The target is the phosphocarrier protein HPr from Chloroflexia, a small protein that relays phosphoryl groups in the bacterial phosphotransferase system. The site is a mostly helical face where hydrophobic side chains lie beside basic ones.

Target sequence: MTEATLTITNAVGLHARPAAMFYKKTREFKSKITIQNLSREGGKELPVSPFNLLQMGVLQGHQVRLRADGDDEQAAIEALTQMVADNFGEE

Starting nanobody: QVQLVESGGGLVQPGGRLRLSCAASGFTFGVLLAQWYRQSPGTERELVAAIITDLDVADYGDSVKGRFTISRDNAKTTVYLEMNSLKPEDTATYYCSANDDYGEYWGRGTQVTVSS

Backbone model:
Amino acid sequence: MTEATLTITNAVGLHARPAAMFYKKTREFKSKITIQNLSREGGKELPVSPFNLLQMGVLQGHQVRLRADGDDEQAAIEALTQMVADNFGEE
Amino acid sequence: QVQLVESGGGLVQPGGRLRLSCAASGFTFGVLLAQWYRQSPGTERELVAAIITDLDVADYGDSVKGRFTISRDNAKTTVYLEMNSLKPEDTATYYCSANDDYGEYWGRGTQVTVSS
Repeated sequence: MTEATLTITNAVGLHARPAAMFYKKTREFKSKITIQNLSREGGKELPVSPFNLLQMGVLQGHQVRLRADGDDEQAAIEALTQMVADNFGEE
Repeated sequence: QVQLVESGGGLVQPGGRLRLSCAASGFTFGVLLAQWYRQSPGTERELVAAIITDLDVADYGDSVKGRFTISRDNAKTTVYLEMNSLKPEDTATYYCSANDDYGEYWGRGTQVTVSS
């Protein structure tokens, strides 16, 4: 199992296009991937899905914990970390 | 000009079925998210279902999972919500929402009433 803690820096957070891109990226990997909003008290670790991402309320400046468990877990975490670092291709 | 128009709401008995439609004009339901929300008087708006339209991948709130299905047509001009085994607690105004590269769009809503 590989995990990372990321700060979401894009202006809209994990909504709309960023949420769709994030989910689509997880589909490229076989690992089971979960996400938890650490900036919200009582936030739960949930599977990455379109519904869960929209419901988590992940805003700019929030920290999330990603976990991946599978043969490609390190590649999955690295790819998602890079996507967040690139602000989902936004400036 | 982008517009979303919902239709297919109405009055049904418990256990009934309805199909809601959300027709888009001015764009197709591109690569982004399309969504159905609902709101009853005195409550907050609740996300019911979401679909990533270019992948045709959907997910649902726990209260409707197994009873509702979100889908879209091949031309990506219409998103649907098939509602089965309807319950009185499903009574609400249902809103369609979509996001593209340029913004977020909402319909005006369609009323669904489930009662004896």

Nothing here is measured: both structures and outcomes are computed predictions. Numbering runs sequentially along each chain, not by an antibody scheme.

In the starting model, the binder covers target A16, A20, Y23, P50, F51 and L54, and forms salt bridges with target R17 and K24. Each candidate is built on and compared with the template, meaning the best design so far.

The first candidate is D101S in CDR3, where the aspartate forms a salt bridge with target R17. Predicted binding resembles that of the template, which stays in place. The serine only grazes R17, and binder V31 loses its backbone hydrogen bond to target K24. The salt bridge may be worth little, as is common when water competes for charged groups.

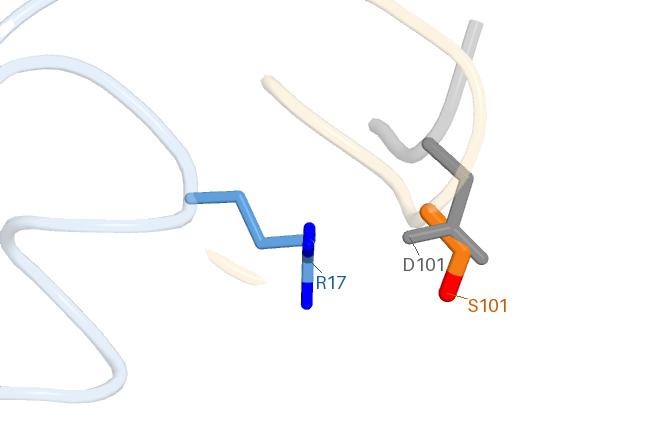
D101S beside target R17, with the old side chain gray, the new one orange and the target residue blue. Here and below, any dashes link polar atoms that lie close in one sampled model; only those that persist from model to model count as bonds in the text.

N99S shortens a CDR3 residue that rests against target A16. The binder bearing it is predicted to stick better than the template, so S99 is carried forward. Serine keeps the A16 contact, while binder V31 again loses its bond to target K24. The contacts do not explain the gain, though a smaller side chain may fit more easily.

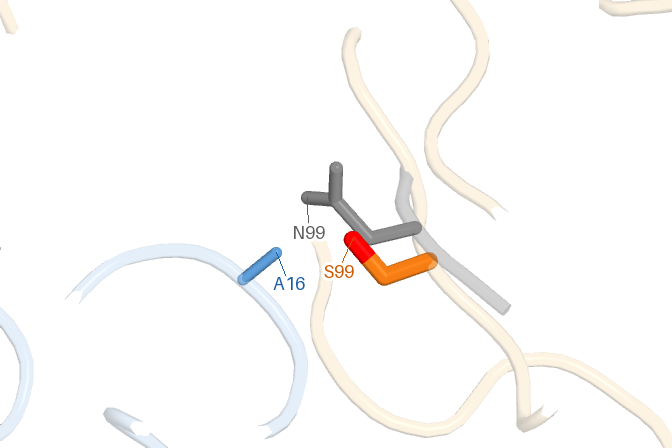
N99S beside target A16.

E104L replaces a CDR3 glutamate that hydrogen-bonds to target H15 and touches target A16. It is likely a setback and is not kept. Leucine finds no stable contact with the target, presumably because it cannot replace the polar interaction.

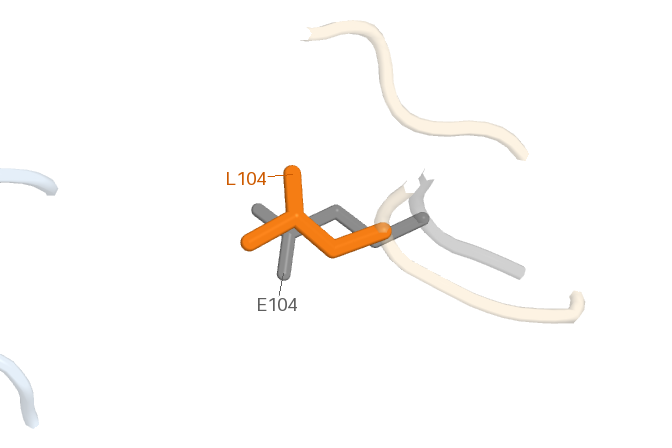
E104L, with the old binder overlaid on the new pose and no target residue near enough to draw.

F29S removes an aromatic ring from CDR1, at a position with no lasting target contact. The substitution strengthens the modelled interaction and joins the template. Serine does not engage the target either, but binder A50 now meets target P50. The effect is probably indirect, perhaps a change in how the loops settle.

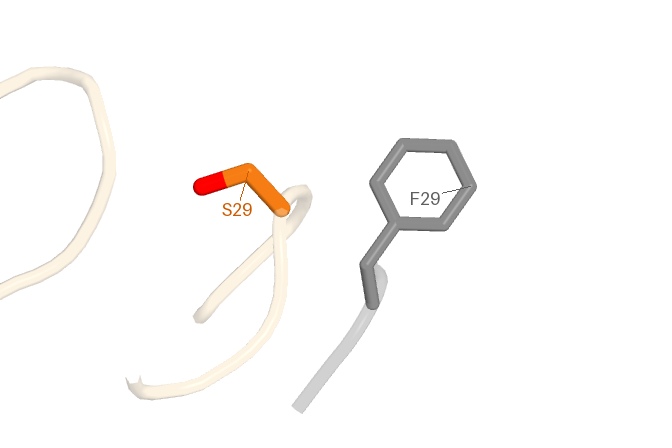
F29S, with no target residue near enough to draw.

L33N/I52V alters a CDR1 leucine touching target A16 and L54, and a CDR2 isoleucine touching target A20, Y23, K24 and P50. Computed affinity turns out higher, and both substitutions are adopted. N33 hydrogen-bonds to the A16 backbone and lies against A20, while V52 keeps Y23, K24 and P50. Binder A50 gains target F51, and binder E104 loses target H15. The new hydrogen bond is a plausible cause, but this candidate cannot separate the two substitutions.

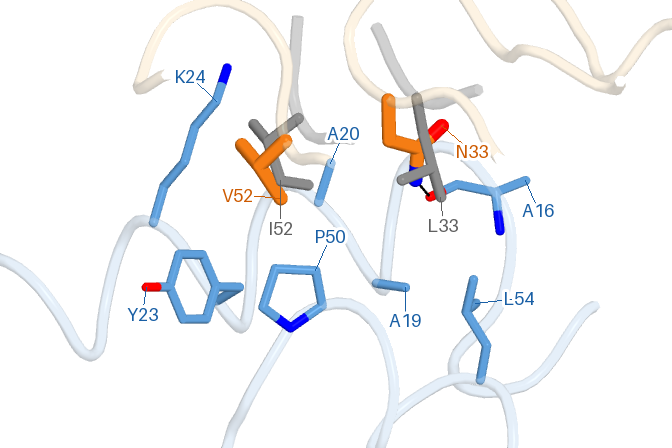
L33N/I52V among target A16, A19, A20, Y23, K24, P50 and L54.

D54E lengthens the CDR2 acid that pairs with target K24. If we introduce it, we see steady predicted binding, and the template keeps D54. Glutamate preserves the salt bridge, probably because the flexible lysine accommodates either length. Binder E104 regains its hydrogen bond to target H15 without evident benefit.

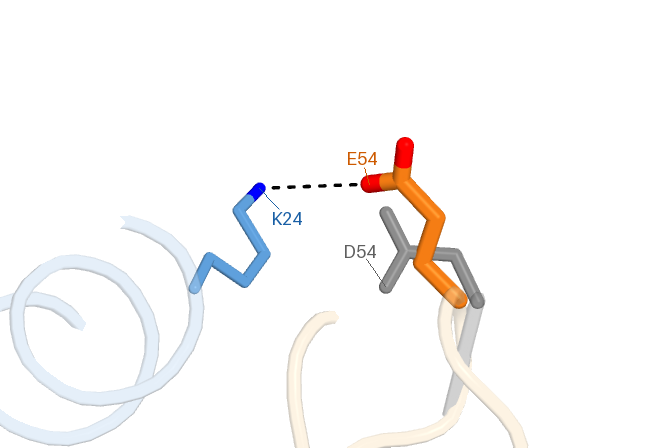
D54E beside target K24.

L55Y/D101Y replaces a CDR2 leucine lying against target Y23, K24 and R27, along with the CDR3 partner of target R17. Predicted binding trails far behind that of the template, and the pair is dropped. The complex is too uncertain for new contacts to be read. Since serine is tolerated at binder position 101, bulk at one or both sites is a likelier cause than the lost charge.

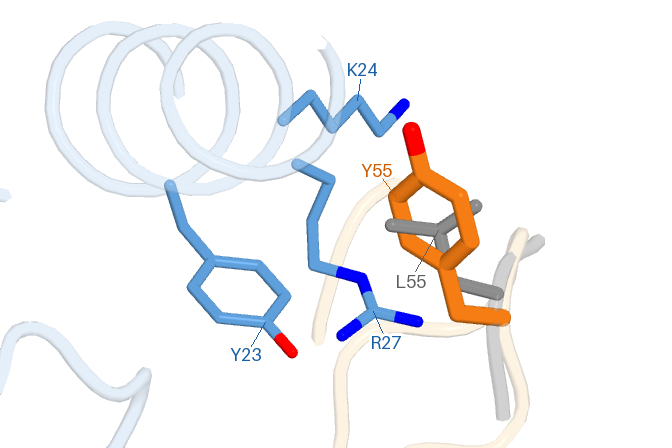
L55Y beside target Y23, K24 and R27.

N33L/V57T restores leucine where binder N33 bonds to the target A16 backbone, and changes a CDR2 valine touching target Y23 and P50. This binder is expected to stick less well than the template and is set aside. L33 touches target A16 and L54 without the hydrogen bond, T57 keeps only Y23, and binder A50 loses target F51. Either substitution could be responsible.

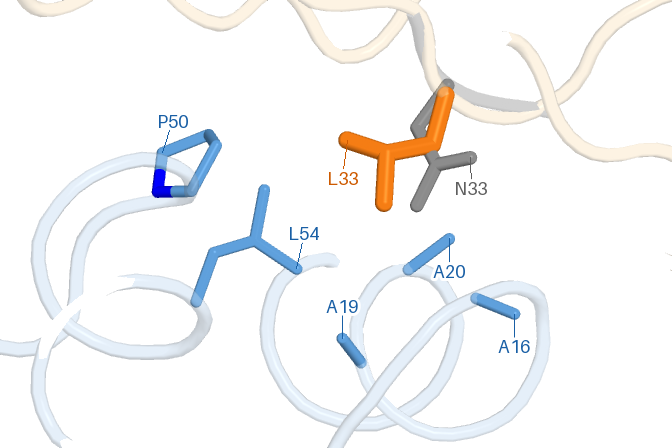
N33L among target A16, A19, A20, P50 and L54.

D54S/S99L changes the acid paired with target K24 and the serine against target A16. It is likely a large setback, so the template stands. No reliable binding pose emerges. Losing the salt bridge, crowding A16 with leucine, or both could account for this.

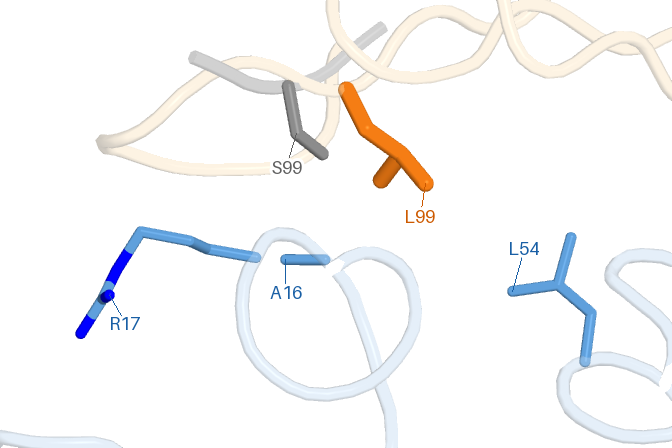
S99L beside target A16, R17 and L54.

D59Y/S99L combines the same change beside target A16 with replacement of a CDR2 aspartate that hydrogen-bonds to target S49 and touches target F51. The pair greatly weakens the predicted interaction and is discarded. Again the binder cannot be placed with confidence. S99L is the common suspect, but it is never tested alone, and tyrosine at position 59 may be disruptive too.

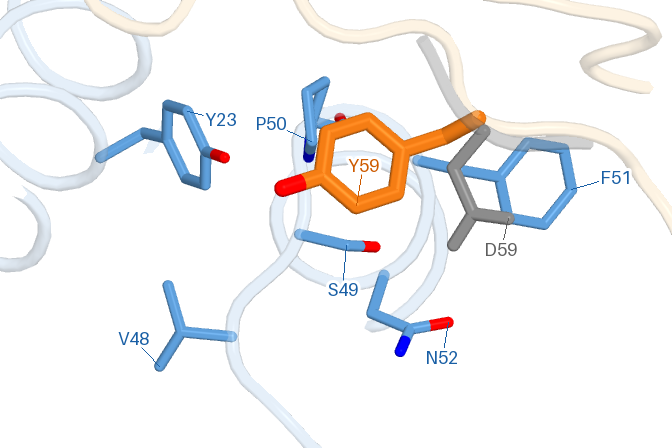
D59Y overlaid on the earlier design's pose, with target Y23, V48, S49, P50, F51 and N52.

L55F puts an aromatic ring in place of the leucine spanning target Y23, K24 and R27. Modelled affinity turns out far lower, and leucine stays. Phenylalanine retains K24 and R27 but loses Y23, suggesting that a flat ring fits this stretch of helix less well than a branched aliphatic chain.

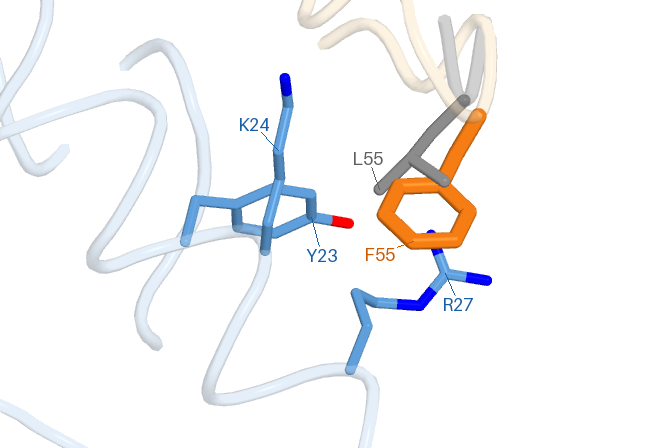
L55F beside target Y23, K24 and R27.

N33I swaps the asparagine that bonds to the target A16 backbone and touches target A20 for a hydrophobic residue. With it we see looser predicted binding, so N33 remains. Isoleucine contacts target A16, A20 and L54, but its side chain cannot hydrogen-bond. Binder A50 also loses target F51, and binder D59 loses its packing against target S49. Nonpolar contact apparently does not make up for the polar anchor.

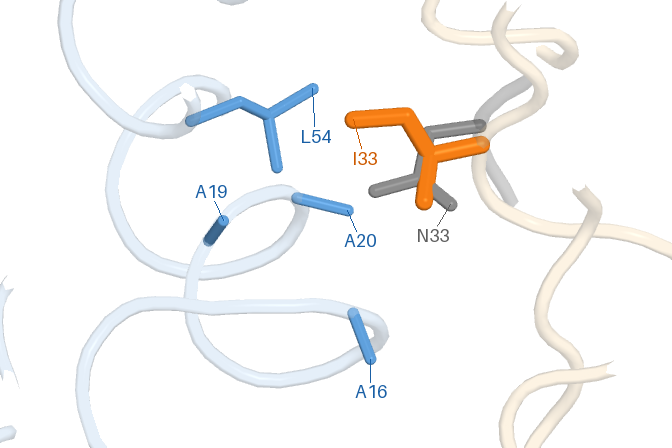
N33I among target A16, A19, A20 and L54.

L55I moves the branch point of the side chain lying across target Y23, K24 and R27. Computed binding is close to that of the template, which is unchanged. Isoleucine gives up R27 but holds Y23 and K24. Set beside L55F, this suggests that Y23 matters more than R27.

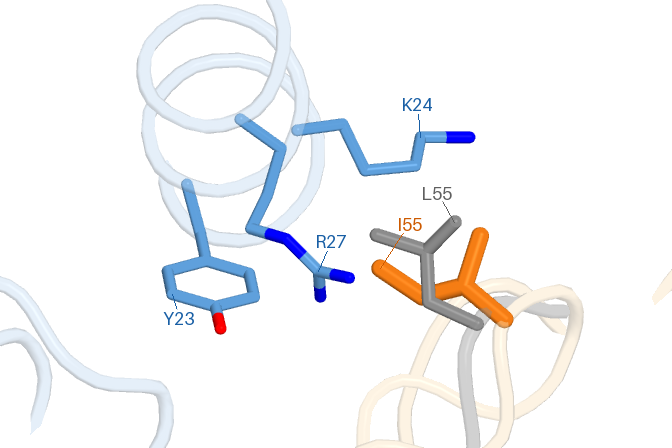
L55I beside target Y23, K24 and R27.

N33T puts a different polar residue where asparagine engages the target A16 backbone and A20. The resulting binder is predicted to stick far worse than the template and is not retained. Threonine merely brushes A20, and binder V52, V57 and D59 lose packing against target K24, P50 and S49, respectively. It seems too short to offer either asparagine's hydrogen bond or the packing of leucine and isoleucine.

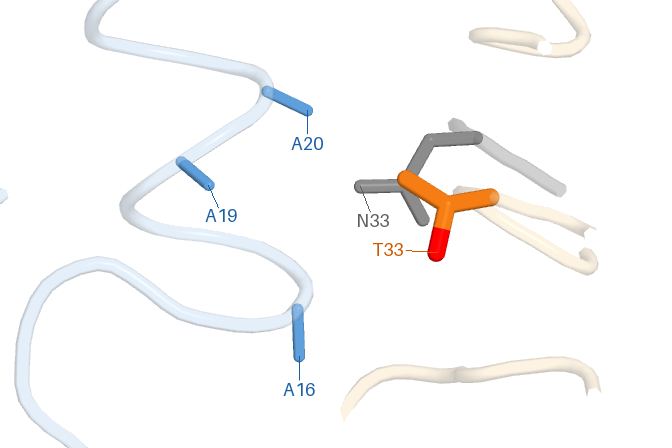
N33T beside target A16, A19 and A20.

I51V/D59S trims two CDR2 residues: an isoleucine that grazes target P50, and the aspartate engaging target S49 and F51. It is likely a major setback, and neither is kept. V51 makes no persistent contact. S59 still touches target F51 and hydrogen-bonds to its backbone, but no longer holds S49. That exchange may be costly, although valine could also alter the loop's support.

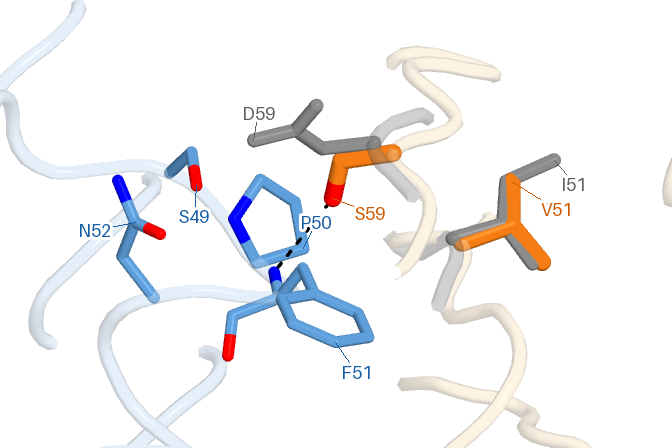
I51V/D59S with target S49, P50, F51 and N52.

I51F/L55Y enlarges the isoleucine near target P50 and the leucine against target Y23, K24 and R27. Together they sharply weaken the modelled interaction, leaving the template as it is. The new phenylalanine has no stable target contact, and Y55 keeps K24 and R27 but loses Y23. This echoes L55F and points to poor aromatic fit at binder position 55, though I51F may contribute.

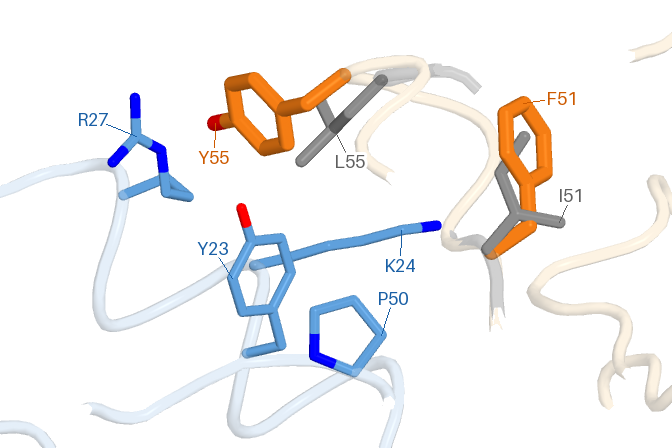
I51F/L55Y with target Y23, K24, R27 and P50.

The best design overall is F29S/L33N/I52V/N99S. It is predicted to bind far better than the starting nanobody, and its interface is modelled with confidence.

Final sequence: QVQLVESGGGLVQPGGRLRLSCAASGFTSGVLNAQWYRQSPGTERELVAAIVTDLDVADYGDSVKGRFTISRDNAKTTVYLEMNSLKPEDTATYYCSASDDYGEYWGRGTQVTVSS

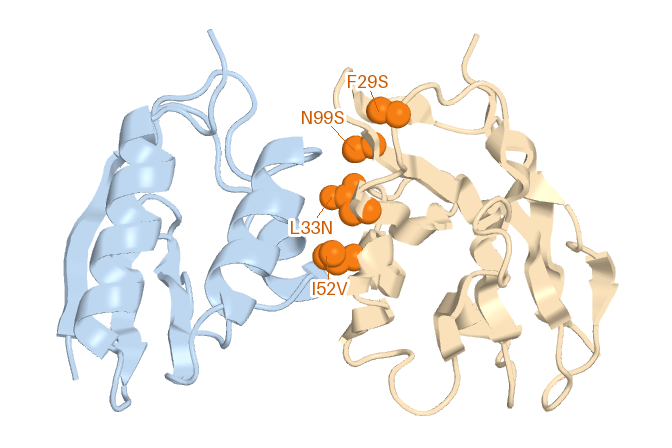
The final complex, with the target pale blue, the binder pale orange and side chains that differ from the start as orange spheres.

Against this target, the predictions favor compact polar residues around target A16: asparagine at binder position 33 to reach the backbone, and serine at 99. They favor aliphatic residues over target Y23, K24 and P50, with valine at binder positions 52 and 57 and leucine or isoleucine at 55, though the valines are never tested in isolation. Binder D59 holds target S49, while binder Q35, L47 and A50, none of them varied, cover the patch around target F51 and L54. Either acid at binder position 54 pairs with target K24, whereas the salt bridge to target R17 appears dispensable. Away from the interface, serine is preferred to phenylalanine at binder position 29.

The predictions disfavor aromatics at binder position 55, hydrophobic residues or threonine at 33, and leucine at 104. On the weaker evidence of paired substitutions, they also argue against leucine at 99, removing the acid at 54 or 59, and changing I51.